A nanobody against a bacterial aldoketomutase

The target was a bacterial aldoketomutase, with the sequence: MRIAHTMLRVKSMDESLDFYTNKLGLELRSHKELPGAEADLAFIRDPKSGHEIELTYNHDGRDYDLGDAFGHIAFYVESVDETFEEWRAKGVSFSLEPKTMKNGTRIAFAVDPTGYKIELIEAPEQA

The starting binder was a nanobody of 124 residues: QVQLQESGGGLVQAGGSLRLSCAASGRPSSRKVMGWFRQAPGKEREFVAAVLVFTGITYYADSVKGRFTISRDNAKNTVFLQMNSLKPEDTAVYYCAGLVNLDTDTGSVTAKYWGKGTQVTVSS

The predicted pose of the binder on its target:
Amino acid sequence: MRIAHTMLRVKSMDESLDFYTNKLGLELRSHKELPGAEADLAFIRDPKSGHEIELTYNHDGRDYDLGDAFGHIAFYVESVDETFEEWRAKGVSFSLEPKTMKNGTRIAFAVDPTGYKIELIEAPEQA
Amino acid sequence: QVQLQESGGGLVQAGGSLRLSCAASGRPSSRKVMGWFRQAPGKEREFVAAVLVFTGITYYADSVKGRFTISRDNAKNTVFLQMNSLKPEDTAVYYCAGLVNLDTDTGSVTAKYWGKGTQVTVSS
Repeated sequence: MRIAHTMLRVKSMDESLDFYTNKLGLELRSHKELPGAEADLAFIRDPKSGHEIELTYNHDGRDYDLGDAFGHIAFYVESVDETFEEWRAKGVSFSLEPKTMKNGTRIAFAVDPTGYKIELIEAPEQA
Repeated sequence: QVQLQESGGGLVQAGGSLRLSCAASGRPSSRKVMGWFRQAPGKEREFVAAVLVFTGITYYADSVKGRFTISRDNAKNTVFLQMNSLKPEDTAVYYCAGLVNLDTDTGSVTAKYWGKGTQVTVSS
């Protein structure tokens, strides 16, 4: 077995697609409206791993309370500091600017348009 | 509820260029993904190009990549198809399409709303 995708409900499909594709550099594989016009689905793909994030936009205008039990999605990057500067220049919000953890790992946390946390982790050279 | 009106078709010699326009009206949610399809006589309608109007993400059929460019003007709710290096096999009625669904793994592209079409004829 293998993971097919992780699903996120989003407040705006347009803003979330822009974030994960134009700002983060993931690939849009599929975009569709479900029969009955109840929701839009988009599948964005990490071209390096093939892992997908499903974005689900419900048309009813609902808000989401993310609660305190959810975590984050994490990405390996070559340089957290360079990625931070690049994404900040594109208008990405950060809840944690680049920081070195006790174990020497460099991290940062971005926030997506719905409020989901996105961790940046500086990858080993052969990640 | 989407109304689509194409313009810009015509007769052009092979190697030439044309620019098609599609003015769209109706619900914004129904106009988020717009595209172009074409139908030659005796053939099934085929996908040409699509754009997600907010993000600017584009997709093209293999037969037109590098020659055609889809774009949009969101202030005017208009999408364009710039067709360069035209070939006789590009001769078709070109349809503007709304509520385009796509899947790049399967190559499936469908649409719910259609314009009336505009004729493009490329002479050899």

The site combined a target helix, from Met13 to Asn22, with a strand from Leu28 to Glu33 and several neighbouring residues. The binder's CDR2 loop lay against the helix and target Leu28, CDR3 followed the strand, and CDR1 touched target His31. Numbering runs sequentially along each chain and follows no antibody scheme. All structures and effects described here came from computational prediction, and none was measured. Each candidate was made from the best design so far, the incumbent, and compared with it.

The first candidate carried D105P. In CDR3, binder Asp105 had formed salt bridges with target Arg29 and Arg45, while lying near the like charge of target Glu52. The predicted effect was strongly negative, and the binder could no longer be placed reliably. Proline removes the charge and restricts the backbone, and either change could have been responsible.

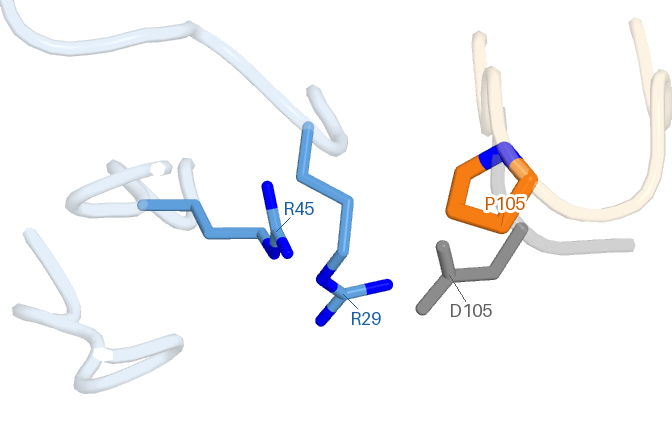
The D105P substitution beside target Arg29 and Arg45, with the old side chain in gray, the new one in orange and target residues in blue. The close-ups each come from a single predicted structure, whose polar contacts are dashed; some don't hold up in repeat predictions, and the text doesn't count them.

Y59R altered a CDR2 tyrosine that had made a hydrogen bond to the backbone of target Leu28. The calculation was essentially indifferent, and the starting design stayed. Arginine made the same bond, suggesting that either donor could serve.

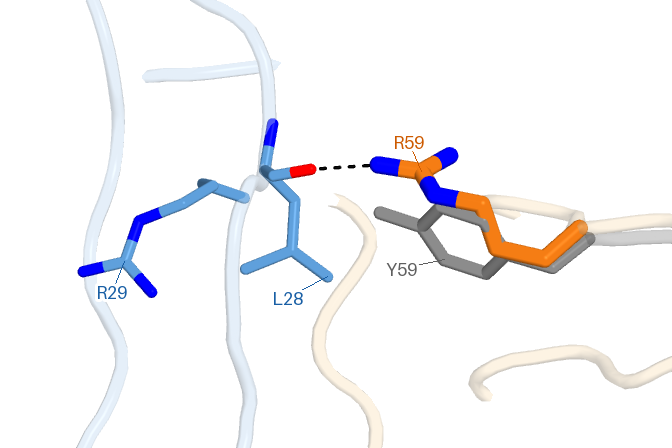
Y59R with target Leu28 and Arg29.

Next came L102Y in CDR3, where binder Leu102 had used its backbone to form hydrogen bonds with target Ser30 and His31. Predicted binding was about the same, and the substitution was not kept. Tyrosine preserved both bonds but added no packing, so its ring apparently contributed little. Elsewhere, the contacts of binder Phe54 with target Asp18 and of binder Tyr59 with target Leu28 lapsed.

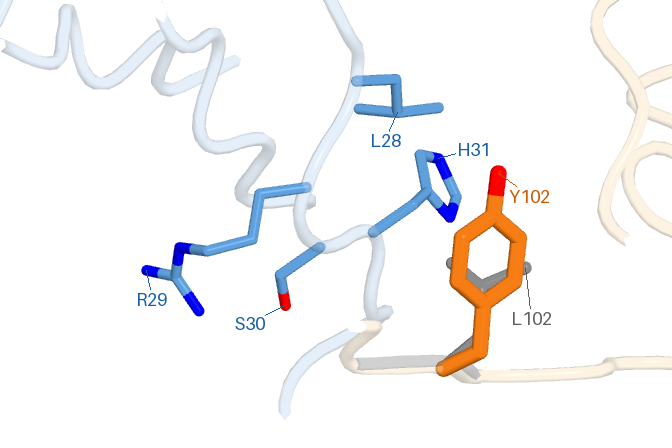
L102Y with target Leu28, Arg29, Ser30 and His31.

L102D/D103T changed the same leucine together with binder Asp103, which had formed a salt bridge with target Arg29 and rested against Ser30. The pair was expected to hurt severely, and no dependable arrangement of the complex emerged. Placing a carboxylate against the strand may have been costly, as may losing the salt bridge, but the two effects could not be separated.

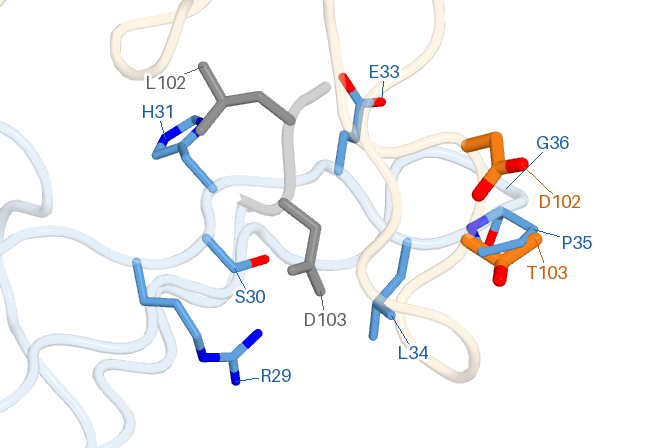
L102D/D103T laid onto the incumbent's pose, with target residues including Arg29, Ser30, His31 and Glu33.

With L102F, the leucine that had been bonded through its backbone to target Ser30 and His31 became phenylalanine. This candidate was a better predicted binder and became the incumbent. The bonds persisted, and the ring lay against target Leu28, Ser30 and His31. Binder Thr104 gained packing against target Arg29, although binder Phe54 lost touch with target Glu15 and Asp18, and binder Tyr59 lost its hydrogen bond. The added packing probably explained the gain, and the contrast with tyrosine suggested that a hydroxyl kept the ring from settling in the same way.

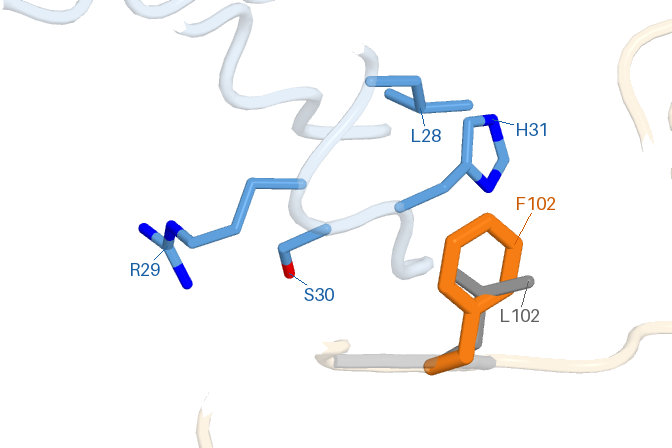
L102F with the target strand from Leu28 to His31.

On this background, L99N replaced a CDR3 leucine that had leaned on target Glu33. The calculation favored it, and it was carried forward. Binder Asn99 made a hydrogen bond to that glutamate, and an amide was plausibly a more suitable neighbour for a carboxylate than a hydrocarbon had been.

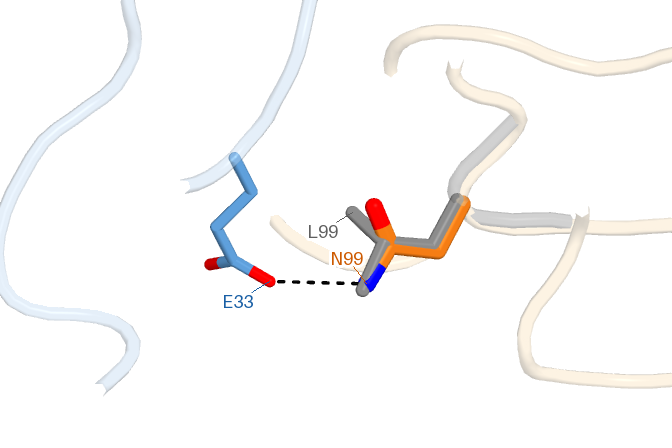
L99N with target Glu33.

N101Y followed in the same loop. Binder Asn101 had touched target Lys32 and made a hydrogen bond to the backbone of target Glu33. The substitution was predicted to destabilize the complex and was dropped. Tyrosine spread over target His31, Lys32 and Glu33 and bonded to the glutamate, while binder Phe54 and Tyr59 recovered their earlier contacts. However, binder Asn99 lost its bond to Glu33, and binder Val33 and Ile57 parted from target His31 and Leu28, respectively. The larger residue may have displaced interactions worth more than those it brought.

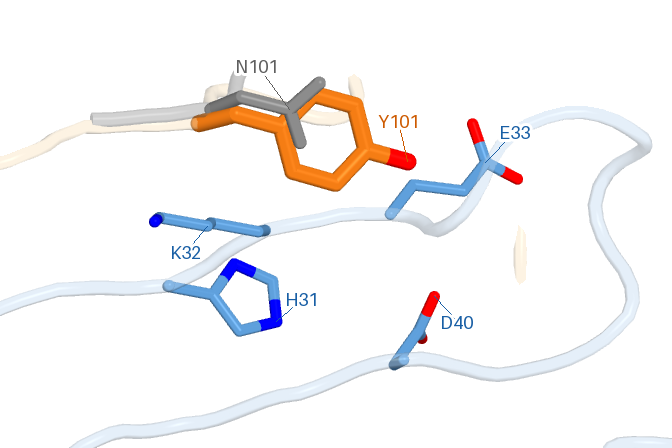
N101Y with target His31, Lys32, Glu33 and Asp40.

In CDR2, I57A shortened a side chain that had rested on target Thr21 and Leu28. The result was a far poorer predicted binder. Alanine kept no consistent contact with the target, and new packing of binder Asn99 against target Glu33 did not compensate. Isoleucine had probably supplied the nonpolar bulk needed to reach both helix and strand.

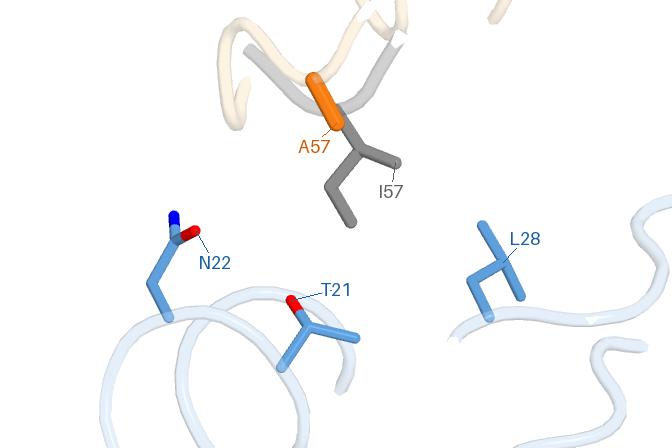
I57A with target Thr21, Asn22 and Leu28.

F54Y/F102H exchanged two binder rings: Phe54 had touched target Asp14, and Phe102 had covered target Leu28, Ser30 and His31. The calculation strongly disfavored the combination. Both new rings retained those contacts, and histidine even added a hydrogen bond to the backbone of target Arg29, while binder Val33 lost target His31. The contacts did little to explain so large an effect. Burial of a more polar ring was one possible cost, but neither substitution was tested alone.

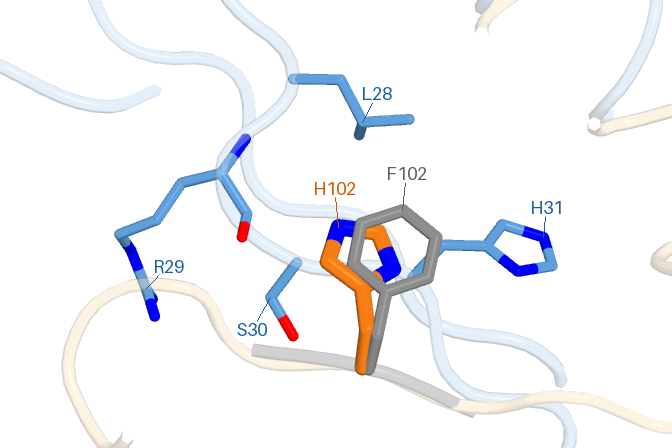
F102H with target Leu28, Arg29, Ser30 and His31.

F54L changed only the CDR2 ring beside target Asp14. Its predicted effect was negative. Leucine still reached Asp14, but the adjacent binder Thr55 shifted from target Leu17 to Asp14. The phenylalanine may therefore have helped to position the loop on the helix.

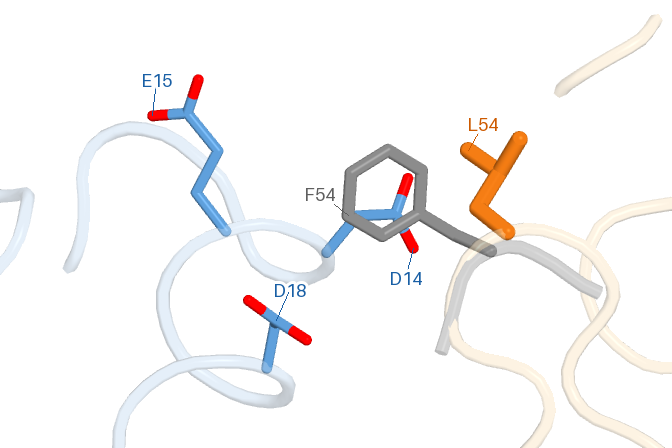
F54L with target Asp14, Glu15 and Asp18.

F54K/T55F replaced that same ring along with binder Thr55, which had packed against target Leu17 and Asp18 and bonded through its backbone to Asn22. This pair was expected to hurt, and the incumbent stood. Lysine touched target Asp14 without forming a salt bridge, while the new phenylalanine kept the backbone bond and lay over target Asp14, Glu15 and Asp18. Binder Ile57 traded target Thr21 and Leu28 for Leu17, and binder Lys32 lost its salt bridge to target Asp14. The loop seemed to have slipped into a less suitable position, though neither substitution could be singled out.

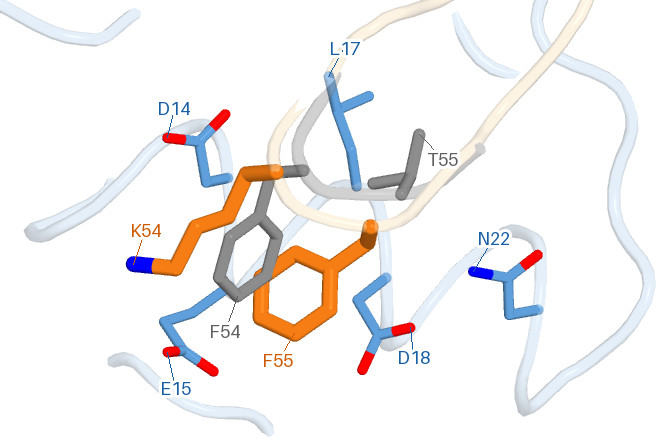
F54K/T55F with target Asp14, Glu15, Leu17, Asp18 and Asn22.

K32R/Y59L involved two loops. Binder Lys32 in CDR1 had formed a salt bridge with target Asp14, whereas binder Tyr59 in CDR2 by now had no lasting target contact. The pair was predicted to stabilize the complex, and both substitutions entered the incumbent. Arginine kept the bridge, added another to target Asp40, packed against target Met13 and His31, and made a hydrogen bond to the histidine. Binder Phe54 regained target Glu15 and Asp18, and binder Lys112 paired with target Glu33. Binder Leu59 found no steady partner. The broad guanidinium group, able to engage several neighbours at once, offered a plausible explanation, but the gain could be assigned only to the pair.

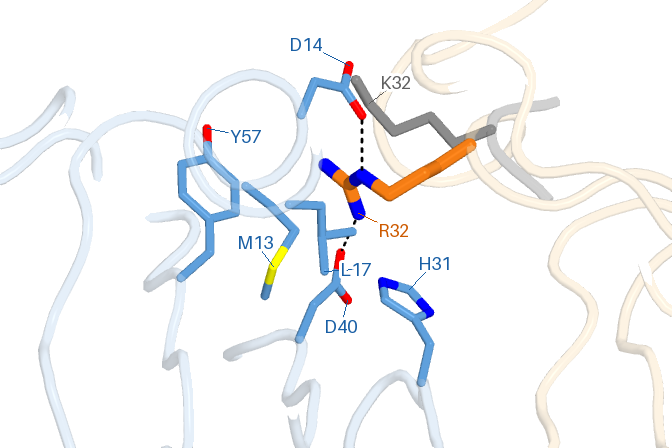
K32R with target Met13, Asp14, Leu17, His31, Asp40 and Tyr57.

D103L removed the CDR3 carboxylate that had paired with target Arg29, on a residue that also touched target Ser30. The candidate was a poorer predicted binder and was set aside. The leucine and binder Thr104 both packed against Arg29, and binder Asp105 no longer lay close to target Glu52. These changes apparently did not repay the loss of the salt bridge.

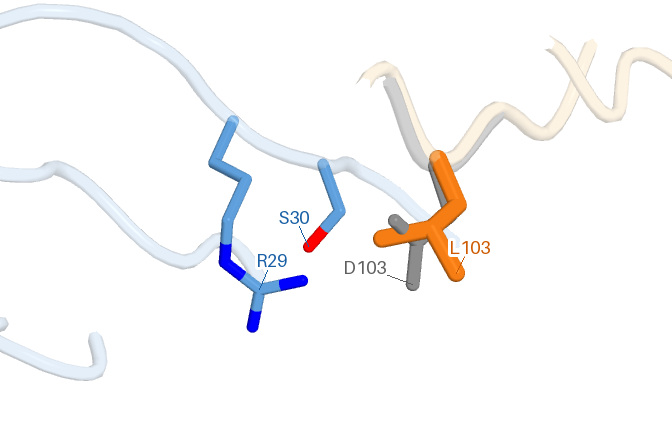
D103L with target Arg29 and Ser30.

F102Q put a flexible amide in place of the binder ring, which in this incumbent lay along target Leu28, Arg29, Ser30 and His31. It was predicted to destabilize the complex greatly. The binder's placement became too uncertain for contacts to be assigned, consistent with nonpolar packing at this position having anchored CDR3.

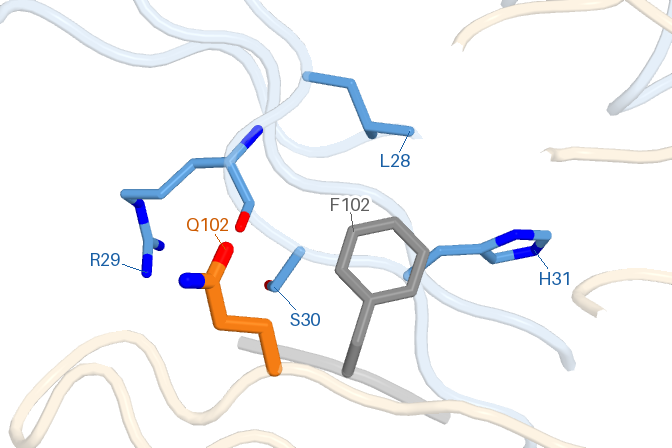
F102Q with target Leu28, Arg29, Ser30 and His31.

F102N introduced a shorter amide in place of the same ring on the target strand. It too was heavily disfavored by the calculation. Asparagine kept the backbone pairing with target His31 and bonded to the backbone of target Arg29, but the packing vanished. Binder Arg32 also lost target Met13 and His31, although binder Asp103 gained a salt bridge with target Lys32. New polar contacts seemed unable to replace a nonpolar surface here.

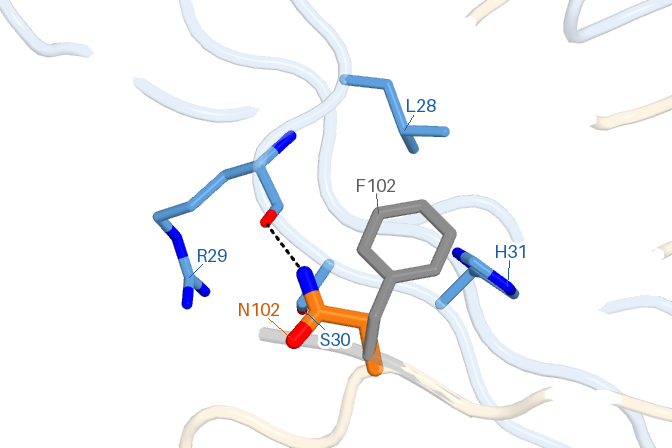
F102N with the target strand from Leu28 to His31.

The best design overall carried K32R/Y59L/L99N/L102F. It was a far better predicted binder than the starting nanobody, and its interface was modelled with confidence. Its sequence was: QVQLQESGGGLVQAGGSLRLSCAASGRPSSRRVMGWFRQAPGKEREFVAAVLVFTGITLYADSVKGRFTISRDNAKNTVFLQMNSLKPEDTAVYYCAGNVNFDTDTGSVTAKYWGKGTQVTVSS

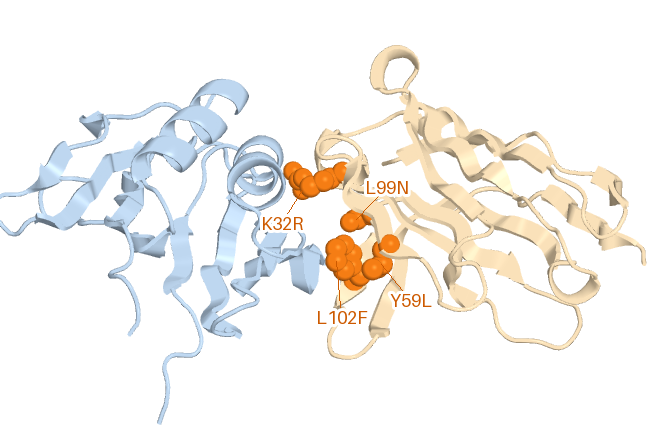
The whole final complex, with the target in pale blue, the binder in pale orange and the side chains changed by K32R/Y59L/L99N/L102F as orange spheres.

Taken together, the predictions favored a binder whose CDR3 paired its backbone with target Arg29 and His31 and presented a nonpolar side chain at position 102, where phenylalanine was the best tried. Around this core they favored polar partners for the target's charges: binder Asp103 and Asp105 facing target Arg29, with Asp105 also reaching Arg45, and binder Asn99 facing target Glu33. Binder Arg32 complemented target Asp14 and Asp40, although it was assessed only alongside Leu59, at a position that appeared tolerant. In CDR2, the preferred arrangement kept Phe54 and Thr55 on the target helix and the bulk of Ile57 against target Thr21 and Leu28. The changes to avoid in the binder, by these predictions, were amides at 102, and possibly histidine or aspartate there, along with leucine at 54 or 103, proline at 105, tyrosine at 101 and truncation at 57. Added contacts alone did not ensure better predicted binding, particularly when existing packing or salt bridges were given up for them.